A nanobody against a DUF2294 family protein

The starting design was a nanobody that sat with all three CDRs and part of its framework against a DUF2294 family protein from an Actinomycetota bacterium. All structures and binding outcomes here were predicted by computation, and none was measured.

Target: MPTDQVHLRGGELNAALASAVVGIYRTHLGRGPSSACTLHNDDVVTVVMREVMTNAERSLAISGSGPDVSNMRRLFQDTMETDFRVAVERLTDRKVVAFISGNSVNPDVAVETFILDAAL

Starting nanobody: EVQLQASGGGFVQPGGSLRLSCAASGATFRIIMNGWFRQAPGKEREFVSAIFPNIPNGHYYADSVKGRFTISRDNSKNTVYLQMNSLRAEDTATYYCAWHVIDDDGGDKLYWGQGTQVTVSS

This is the structural model for those sequences.
Amino acid sequence: MPTDQVHLRGGELNAALASAVVGIYRTHLGRGPSSACTLHNDDVVTVVMREVMTNAERSLAISGSGPDVSNMRRLFQDTMETDFRVAVERLTDRKVVAFISGNSVNPDVAVETFILDAAL
Amino acid sequence: EVQLQASGGGFVQPGGSLRLSCAASGATFRIIMNGWFRQAPGKEREFVSAIFPNIPNGHYYADSVKGRFTISRDNSKNTVYLQMNSLRAEDTATYYCAWHVIDDDGGDKLYWGQGTQVTVSS
Repeated sequence: MPTDQVHLRGGELNAALASAVVGIYRTHLGRGPSSACTLHNDDVVTVVMREVMTNAERSLAISGSGPDVSNMRRLFQDTMETDFRVAVERLTDRKVVAFISGNSVNPDVAVETFILDAAL
Repeated sequence: EVQLQASGGGFVQPGGSLRLSCAASGATFRIIMNGWFRQAPGKEREFVSAIFPNIPNGHYYADSVKGRFTISRDNSKNTVYLQMNSLRAEDTATYYCAWHVIDDDGGDKLYWGQGTQVTVSS
């Protein structure tokens, strides 16, 4: 049977997006965030994650190396970009035209923002 | 399960050079980051440098060592190096290597080696 996917929307789409992004974090870093939520409006999707730091990152942050943690986190977010794009494009049936990552060490928060080629 | 051995410390005059090594043994694992840290007496441990094996040109340096220290890896020997040039008295510290890995249970873990002493003095 060919795979026909019903396009998710609203809360179901948000949950699927959050779950996919959390899973990608876990795969790349061995640890996923403890919570994530997705917001979307028009052509913008943002996944906000909390408690995302790995044990190594937490150790660095405690010893006063917060700016180094932030900079190194961006390197990891860049390496995850391809997996993020694939997951978001599959779930939204849109193309990602821009990808923007952000992170904070205190509080421990990361965001992944995707600009799509059309409104959801 | 992972054992890290840091070596290569010693006494050197200001302006001199040393090369630290950190070799790993034990269970197979996926390496996320290899890092160097240092701690001087009476001070907090501080980050020195890191290399990220799966990121092209993936290396990072604390501001205090940029341009003087170079991190590198030899995958065939499962060993990471820190080349320290133009050493200064403030580089005196015990140097520790630490590796962030995804271990055999699928979780992230940070392993620490025993330190190696670097002393920069006239």

Numbering is sequential along each chain. CDR2 lay on the target helix bearing Met72, Leu75 and Phe76. CDR1 reached target Thr27 and Phe76, CDR3 covered Leu29, Gly30 and Thr54 to Ala56, and two framework phenylalanines rested on target Leu60. Mutations were all in the nanobody, each mutant being made from, and compared with, the best design so far, the parent.

The first mutant was p.Phe52Tyr, at a CDR2 ring that touched target Met72, Leu75 and Phe76. It showed greatly reduced predicted binding, with no reliable pose. The added hydroxyl was probably hard to accommodate against so nonpolar a patch.

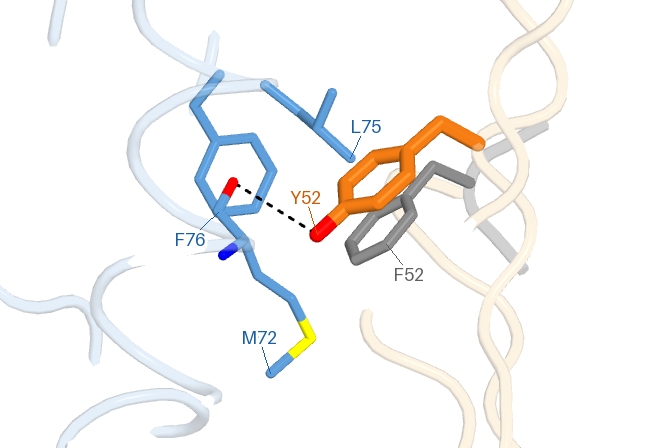
The p.Phe52Tyr site with target Met72, Leu75 and Phe76, showing the old side chain in gray, the new in orange and target residues in blue. These views use one predicted model apiece and draw its polar contacts as dashes; some don't hold up in repeat predictions, and the text doesn't count them.

Next came p.Phe52Thr/p.Ile55Val/p.His100Asn. Beside Phe52, Ile55 had contacted target Leu75 and Thr79, while His100 in CDR3 lay against Thr54 and Ala56. This mutant was a stronger predicted binder and became the parent. Thr52 kept target Met72 and Phe76, Val55 added Phe76, and Asn100 hydrogen-bonded to Thr54. Nanobody Ile32 also reached target Leu29, though Tyr60 lost its bond to Asn71. Smaller side chains may have improved the seating, but their contributions could not be separated.

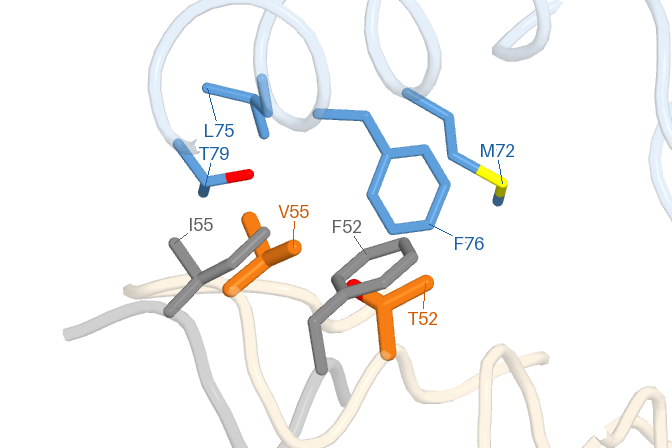
The p.Ile55Val and p.Phe52Thr sites with target Met72, Leu75, Phe76 and Thr79.

In p.Ile102Lys, the CDR3 isoleucine resting on target Leu29 and Gly30 became lysine. Predicted affinity fell sharply, and no dependable complex emerged. A charged group was presumably a poor cover for leucine and glycine.

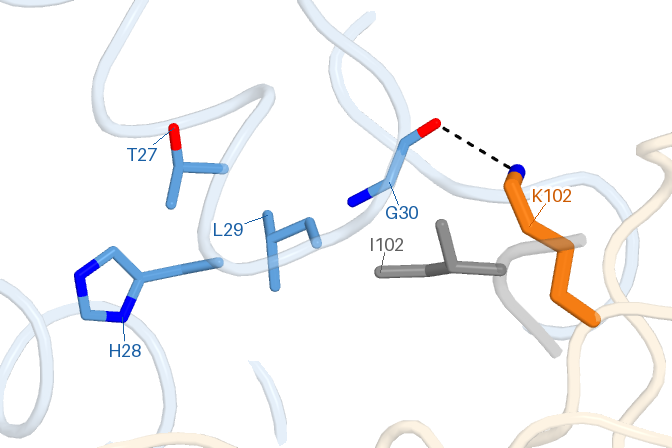
The p.Ile102Lys site with target Thr27, His28, Leu29 and Gly30.

The mutation p.Val55Leu lengthened a side chain touching target Leu75, Phe76 and Thr79. It was a predicted improvement and was carried forward. Leu55 kept Leu75 and Phe76 but left Thr79, while nanobody Met33 gained target Leu60 and the Phe47 backbone bonded to Ser63. The extra carbon may have suited the helix face better, although the new contacts all arose elsewhere.

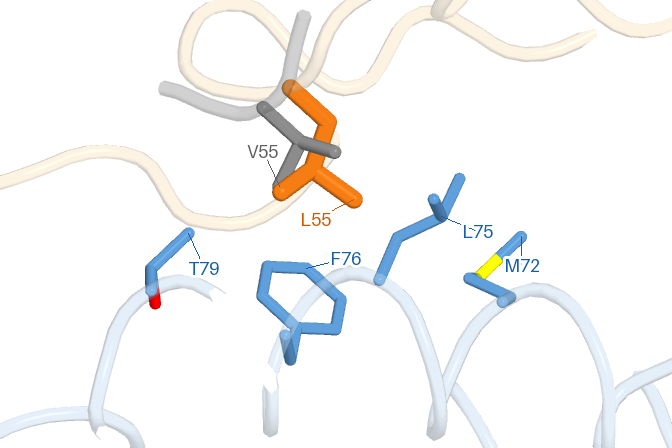
The p.Val55Leu site with target Met72, Leu75, Phe76 and Thr79.

In p.Thr28Ile/p.Thr52Phe/p.Leu55Gly, Thr28 had no lasting target contact, Thr52 had touched Met72 and Phe76, and Leu55 had touched Leu75 and Phe76. Following these changes, the nanobody was expected to bind far less tightly. Ile28 stayed clear and Phe52 added target Leu60, but Gly55 only grazed Phe76. Nanobody Pro56 moved onto the helix, and Ile32 lost target Phe76. Removing the leucine side chain was a plausible cause, though not an isolated one.

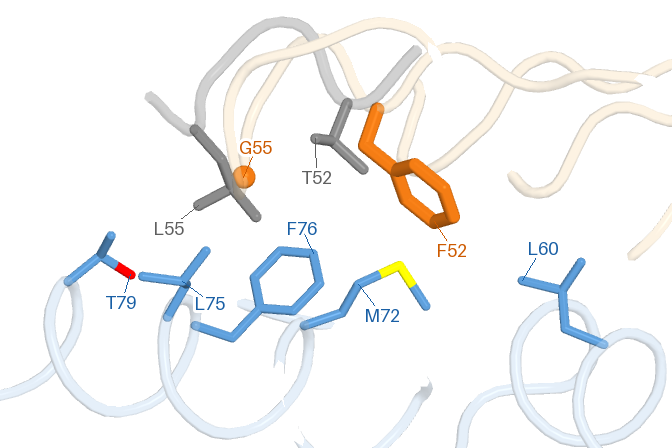
The p.Thr52Phe and p.Leu55Gly sites with target Leu60, Met72, Leu75, Phe76 and Thr79.

The mutant p.Ile32Thr/p.Gly107Ser/p.Asp108Leu altered CDR1 and CDR3. Ile32 had bridged target Leu29 and Phe76, Gly107 had brushed Gly30, and Asp108 had hydrogen-bonded to Gly30 and Asn55 while lying against Arg31 and Thr54. The predicted effect was severely detrimental, leaving the pose unresolved. Putting a polar group on a greasy patch and a greasy one in a polar network could each have contributed.

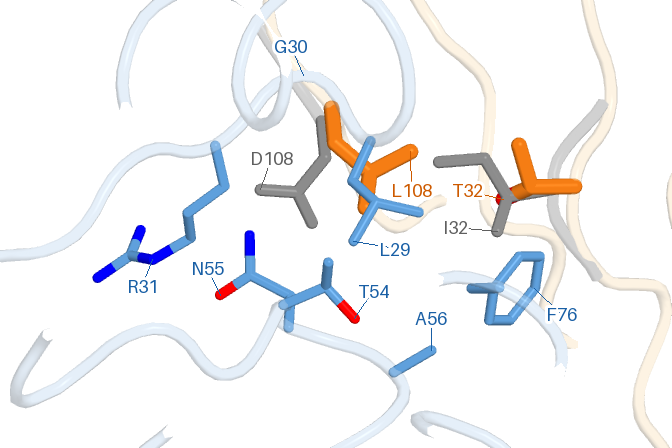
The p.Asp108Leu and p.Ile32Thr sites, overlaid on the parent's pose, with target Leu29, Gly30, Arg31, Thr54, Asn55 and Phe76.

With p.Ile32Phe/p.Leu55Phe/p.Ile102Phe, rings replaced three aliphatic residues that together covered target Leu29, Gly30, Leu75 and Phe76. The mutant showed much weaker predicted binding. The pose shifted: Phe32 left target Leu29 for Thr54 and Glu57, Phe55 traded Leu75 for Leu29, and Phe102 spread onto Arg31 and Thr54. Nanobody Arg30 lost its bond to target Thr27. Together, the rings were probably too bulky for the original seating.

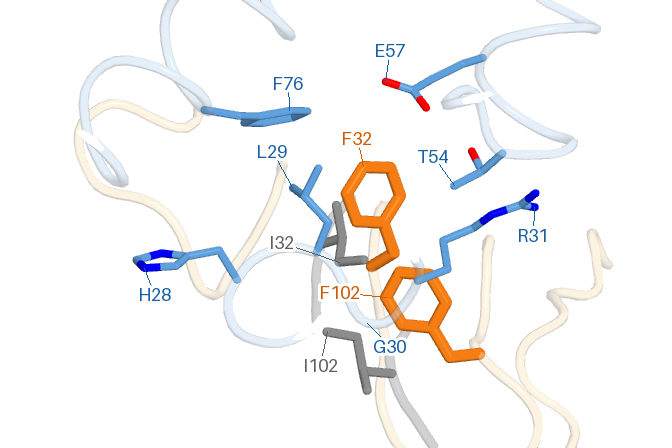
The p.Ile102Phe and p.Ile32Phe sites with target Leu29, Gly30, Arg31, Thr54, Glu57 and Phe76.

Then came p.Leu55Asn/p.Asn100His/p.Ile102Leu/p.Leu110Ala. Leu55 had rested on target Leu75 and Phe76, Asn100 on Ala56, Ile102 on Leu29 and Gly30, and Leu110 on Asn55 and Ala56. This was a far weaker predicted binder, without a trustworthy pose. Lost hydrophobic cover at nanobody positions 55 and 110 was one possible explanation.

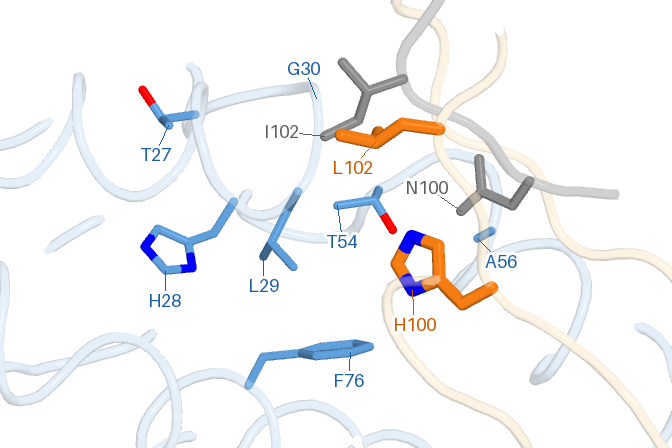
The p.Ile102Leu and p.Asn100His sites with target Leu29, Gly30, Thr54 and Ala56.

The single mutation p.Ile32Tyr replaced the residue bridging target Leu29 and Phe76. Predicted affinity went down. Tyr32 kept both contacts, reached Thr54 and hydrogen-bonded to Glu57 and Arg73, but framework Phe47 lost its backbone bonds to target Ser63 and Ser65. The local gain seemed to come at the expense of the framework's grip.

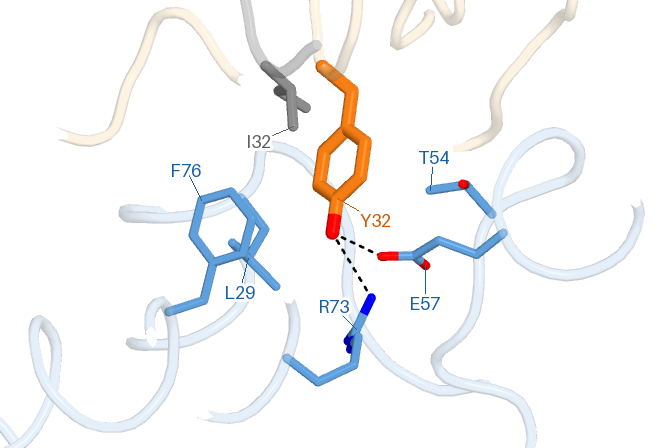
The p.Ile32Tyr site with target Leu29, Thr54, Glu57, Arg73 and Phe76.

In p.Leu110Tyr, the CDR3 leucine on target Asn55 and Ala56 became tyrosine. The prediction was essentially no change, and the parent was retained. Tyr110 kept those contacts and hydrogen-bonded to Ser59, while nanobody Asp108 lost part of its bonding to Asn55. Gain and loss may have cancelled.

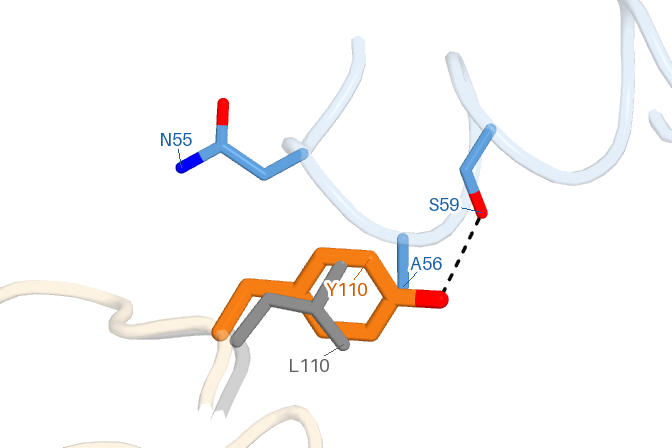
The p.Leu110Tyr site with target Asn55, Ala56 and Ser59.

The mutant p.Arg30Gly/p.Leu55Ile/p.Asp108Ser changed the arginine bonded to the backbone of target Thr27 and His28, the leucine on Leu75 and Phe76, and the aspartate linking Gly30 and Asn55. It was expected to bind much less tightly, and its placement was uncertain. Weakening two polar anchors at once seemed likelier to matter than exchanging leucine for its isomer.

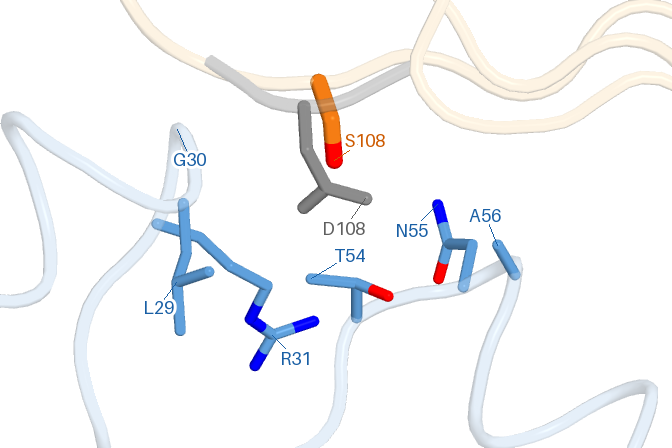
The p.Asp108Ser site with target Gly30, Arg31, Thr54 and Asn55.

In p.Arg30Trp/p.Thr52Ser/p.Pro56Val/p.Lys109Arg, Arg30 had held the backbone of target Thr27 and His28, and Thr52 had touched Met72 and Phe76. Pro56 and Lys109 had only skimmed Leu75 and Asn55, respectively. The computed effect on binding was strongly unfavorable, with no convincing pose. Tryptophan could hardly reproduce arginine's hydrogen bonds, but the other mutations may have shared the blame.

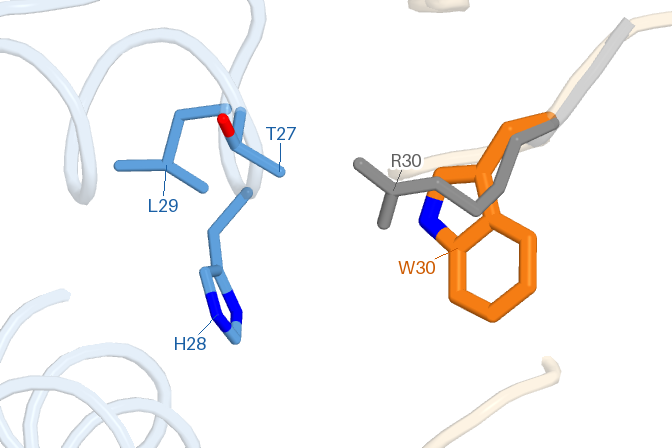
The p.Arg30Trp site, overlaid on the parent's pose, with target Thr27, His28 and Leu29.

The mutation p.Asp108Gly removed just the side chain lying among target Gly30, Arg31, Thr54 and Asn55. It showed drastically reduced predicted binding and no settled pose. The aspartate itself therefore appeared important, perhaps both for its hydrogen bonding and for steadying CDR3, which glycine would loosen.

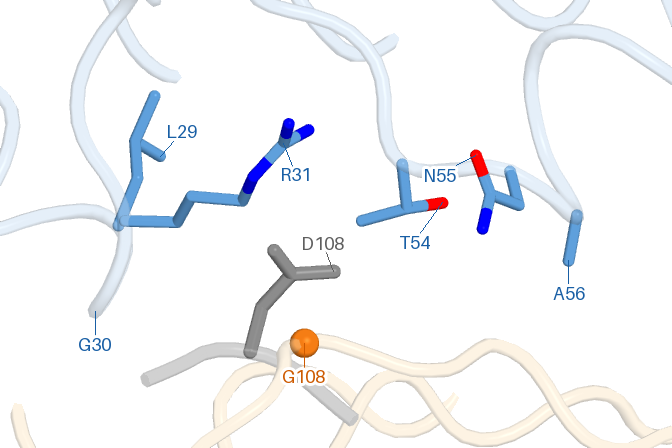
The p.Asp108Gly site with target Gly30, Arg31, Thr54 and Asn55.

Next was p.Asn54Ala/p.Leu55Ile/p.Gly107Asp/p.Leu110Tyr. Asn54 had made no persistent target contact, Leu55 had covered Leu75 and Phe76, Gly107 had grazed Gly30, and Leu110 had touched Asn55 and Ala56. This mutant was a stronger predicted binder and became the parent. Asp107 formed a salt bridge with target Arg26, Tyr110 bonded to Ser59, Ile55 kept the leucine's contacts, and Ala54 brushed Thr79. The Phe47 backbone exchanged target Ser63 for Gly64. The salt bridge was an attractive explanation, since Tyr110 alone had been neutral, but Asp107 was never tested by itself.

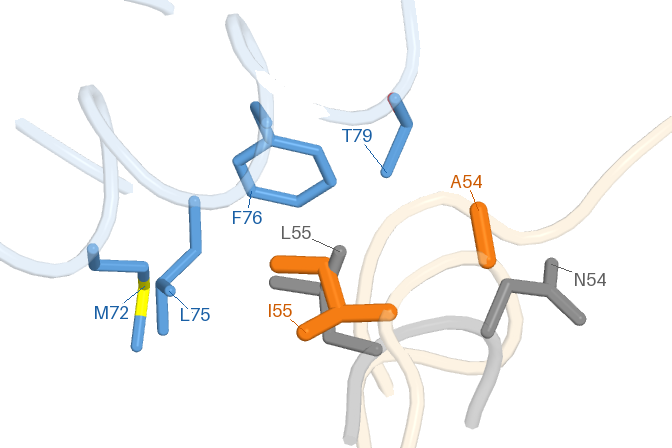
The p.Leu55Ile and p.Asn54Ala sites with target Met72, Leu75, Phe76 and Thr79.

The mutant p.Ile32Tyr/p.Thr52Phe/p.Ile55Leu changed three residues that shared target Phe76 and also touched Leu29, Met72 and Leu75, respectively. Predicted affinity dropped. Tyr32 bonded to target Glu57 and Arg73 but left Leu29, Phe52 kept the threonine's contacts, and Leu55 added Met72. The pose moved, breaking the bonds from nanobody Arg30 to target Thr27 and from Phe47 to Gly64. Added bulk around Phe76 may have displaced the nanobody.

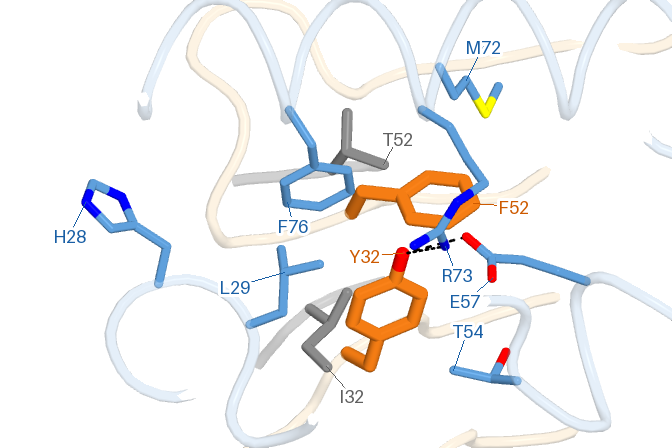
The p.Ile32Tyr and p.Thr52Phe sites with target Leu29, Thr54, Glu57, Met72, Arg73 and Phe76.

In p.Ile32Glu/p.Ile102Val/p.Asp108Ser, Ile32 had lain on target Leu29 and Phe76, Ile102 on Leu29 and Gly30, and Asp108 had bonded to Gly30 and Asn55. This was a major predicted regression, with no credible pose. Charge against a hydrophobic patch and loss of the aspartate were both plausible causes.

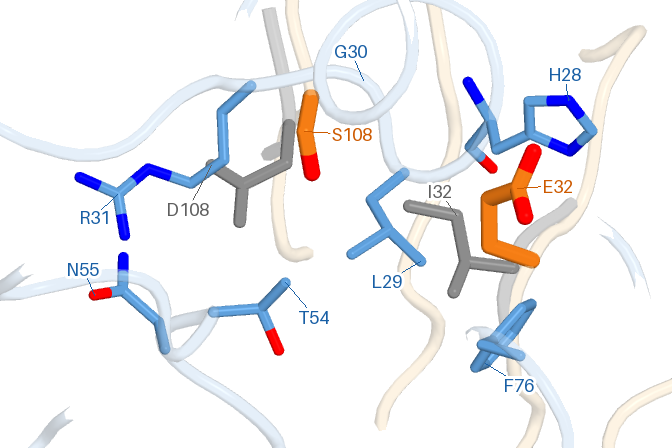
The p.Asp108Ser and p.Ile32Glu sites with target Leu29, Gly30, Arg31, Thr54, Asn55 and Phe76.

The mutation p.Ile32Tyr was also made alone on this parent, where the isoleucine still spanned target Leu29 and Phe76. The nanobody was then expected to bind far less tightly. Tyr32 again bonded to target Glu57 and Arg73, but the pose shifted and Phe47 lost Gly64, Ser65 and Gly66. As before, the ring apparently pulled the framework away from that loop.

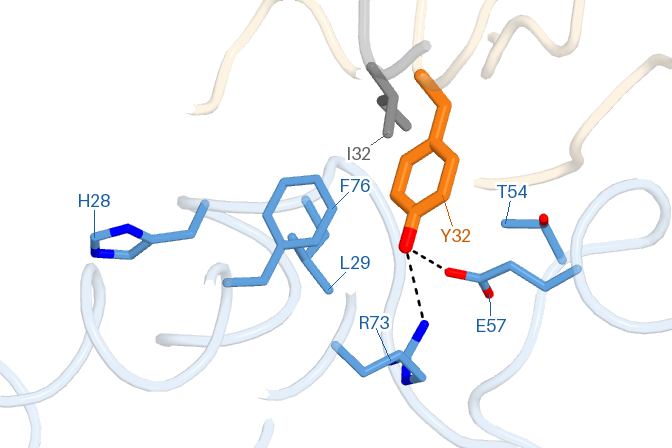
The p.Ile32Tyr site with target Leu29, Thr54, Glu57, Arg73 and Phe76.

The best design overall was predicted to bind far better than the start, with a well-defined interface. It carried p.Phe52Thr/p.Asn54Ala/p.His100Asn/p.Gly107Asp/p.Leu110Tyr, position 55 having returned to isoleucine.

Final nanobody: EVQLQASGGGFVQPGGSLRLSCAASGATFRIIMNGWFRQAPGKEREFVSAITPAIPNGHYYADSVKGRFTISRDNSKNTVYLQMNSLRAEDTATYYCAWNVIDDDGDDKYYWGQGTQVTVSS

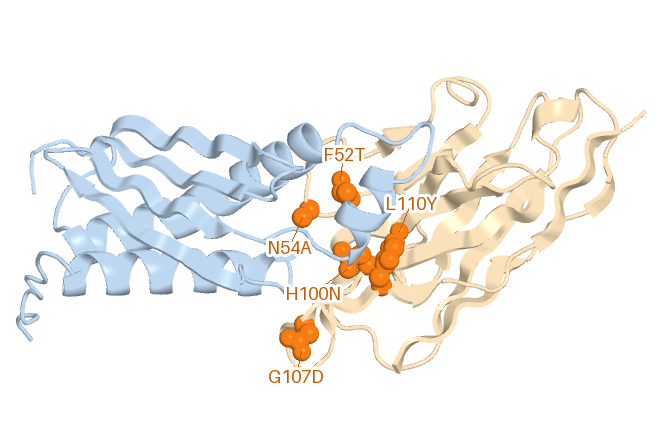
The final complex, with the target in pale blue, the nanobody in pale orange and side chains differing from the start as orange spheres.

For this target, the predictions favored moderately sized hydrophobic cover over Leu29, Met72, Leu75 and Phe76: isoleucine at nanobody positions 32 and 102, and leucine or isoleucine at 55, with threonine alongside at 52. Around this they favored polar anchors, with Arg30 on the backbone of target Thr27 and His28, Asp108 between Gly30 and Asn55, and probably Asp107 opposite Arg26. Asn100 sat on target Ala56, and position 110 accepted leucine or tyrosine. The framework also carried the interface, with Phe37 and Phe47 on target Leu60 and Phe47 along the loop from Gly64 to Pro67. The predictions argued against tyrosine at nanobody positions 32 or 52, lysine at 102, removing Asp108, and new hydrogen bonds gained at the cost of the overall seating.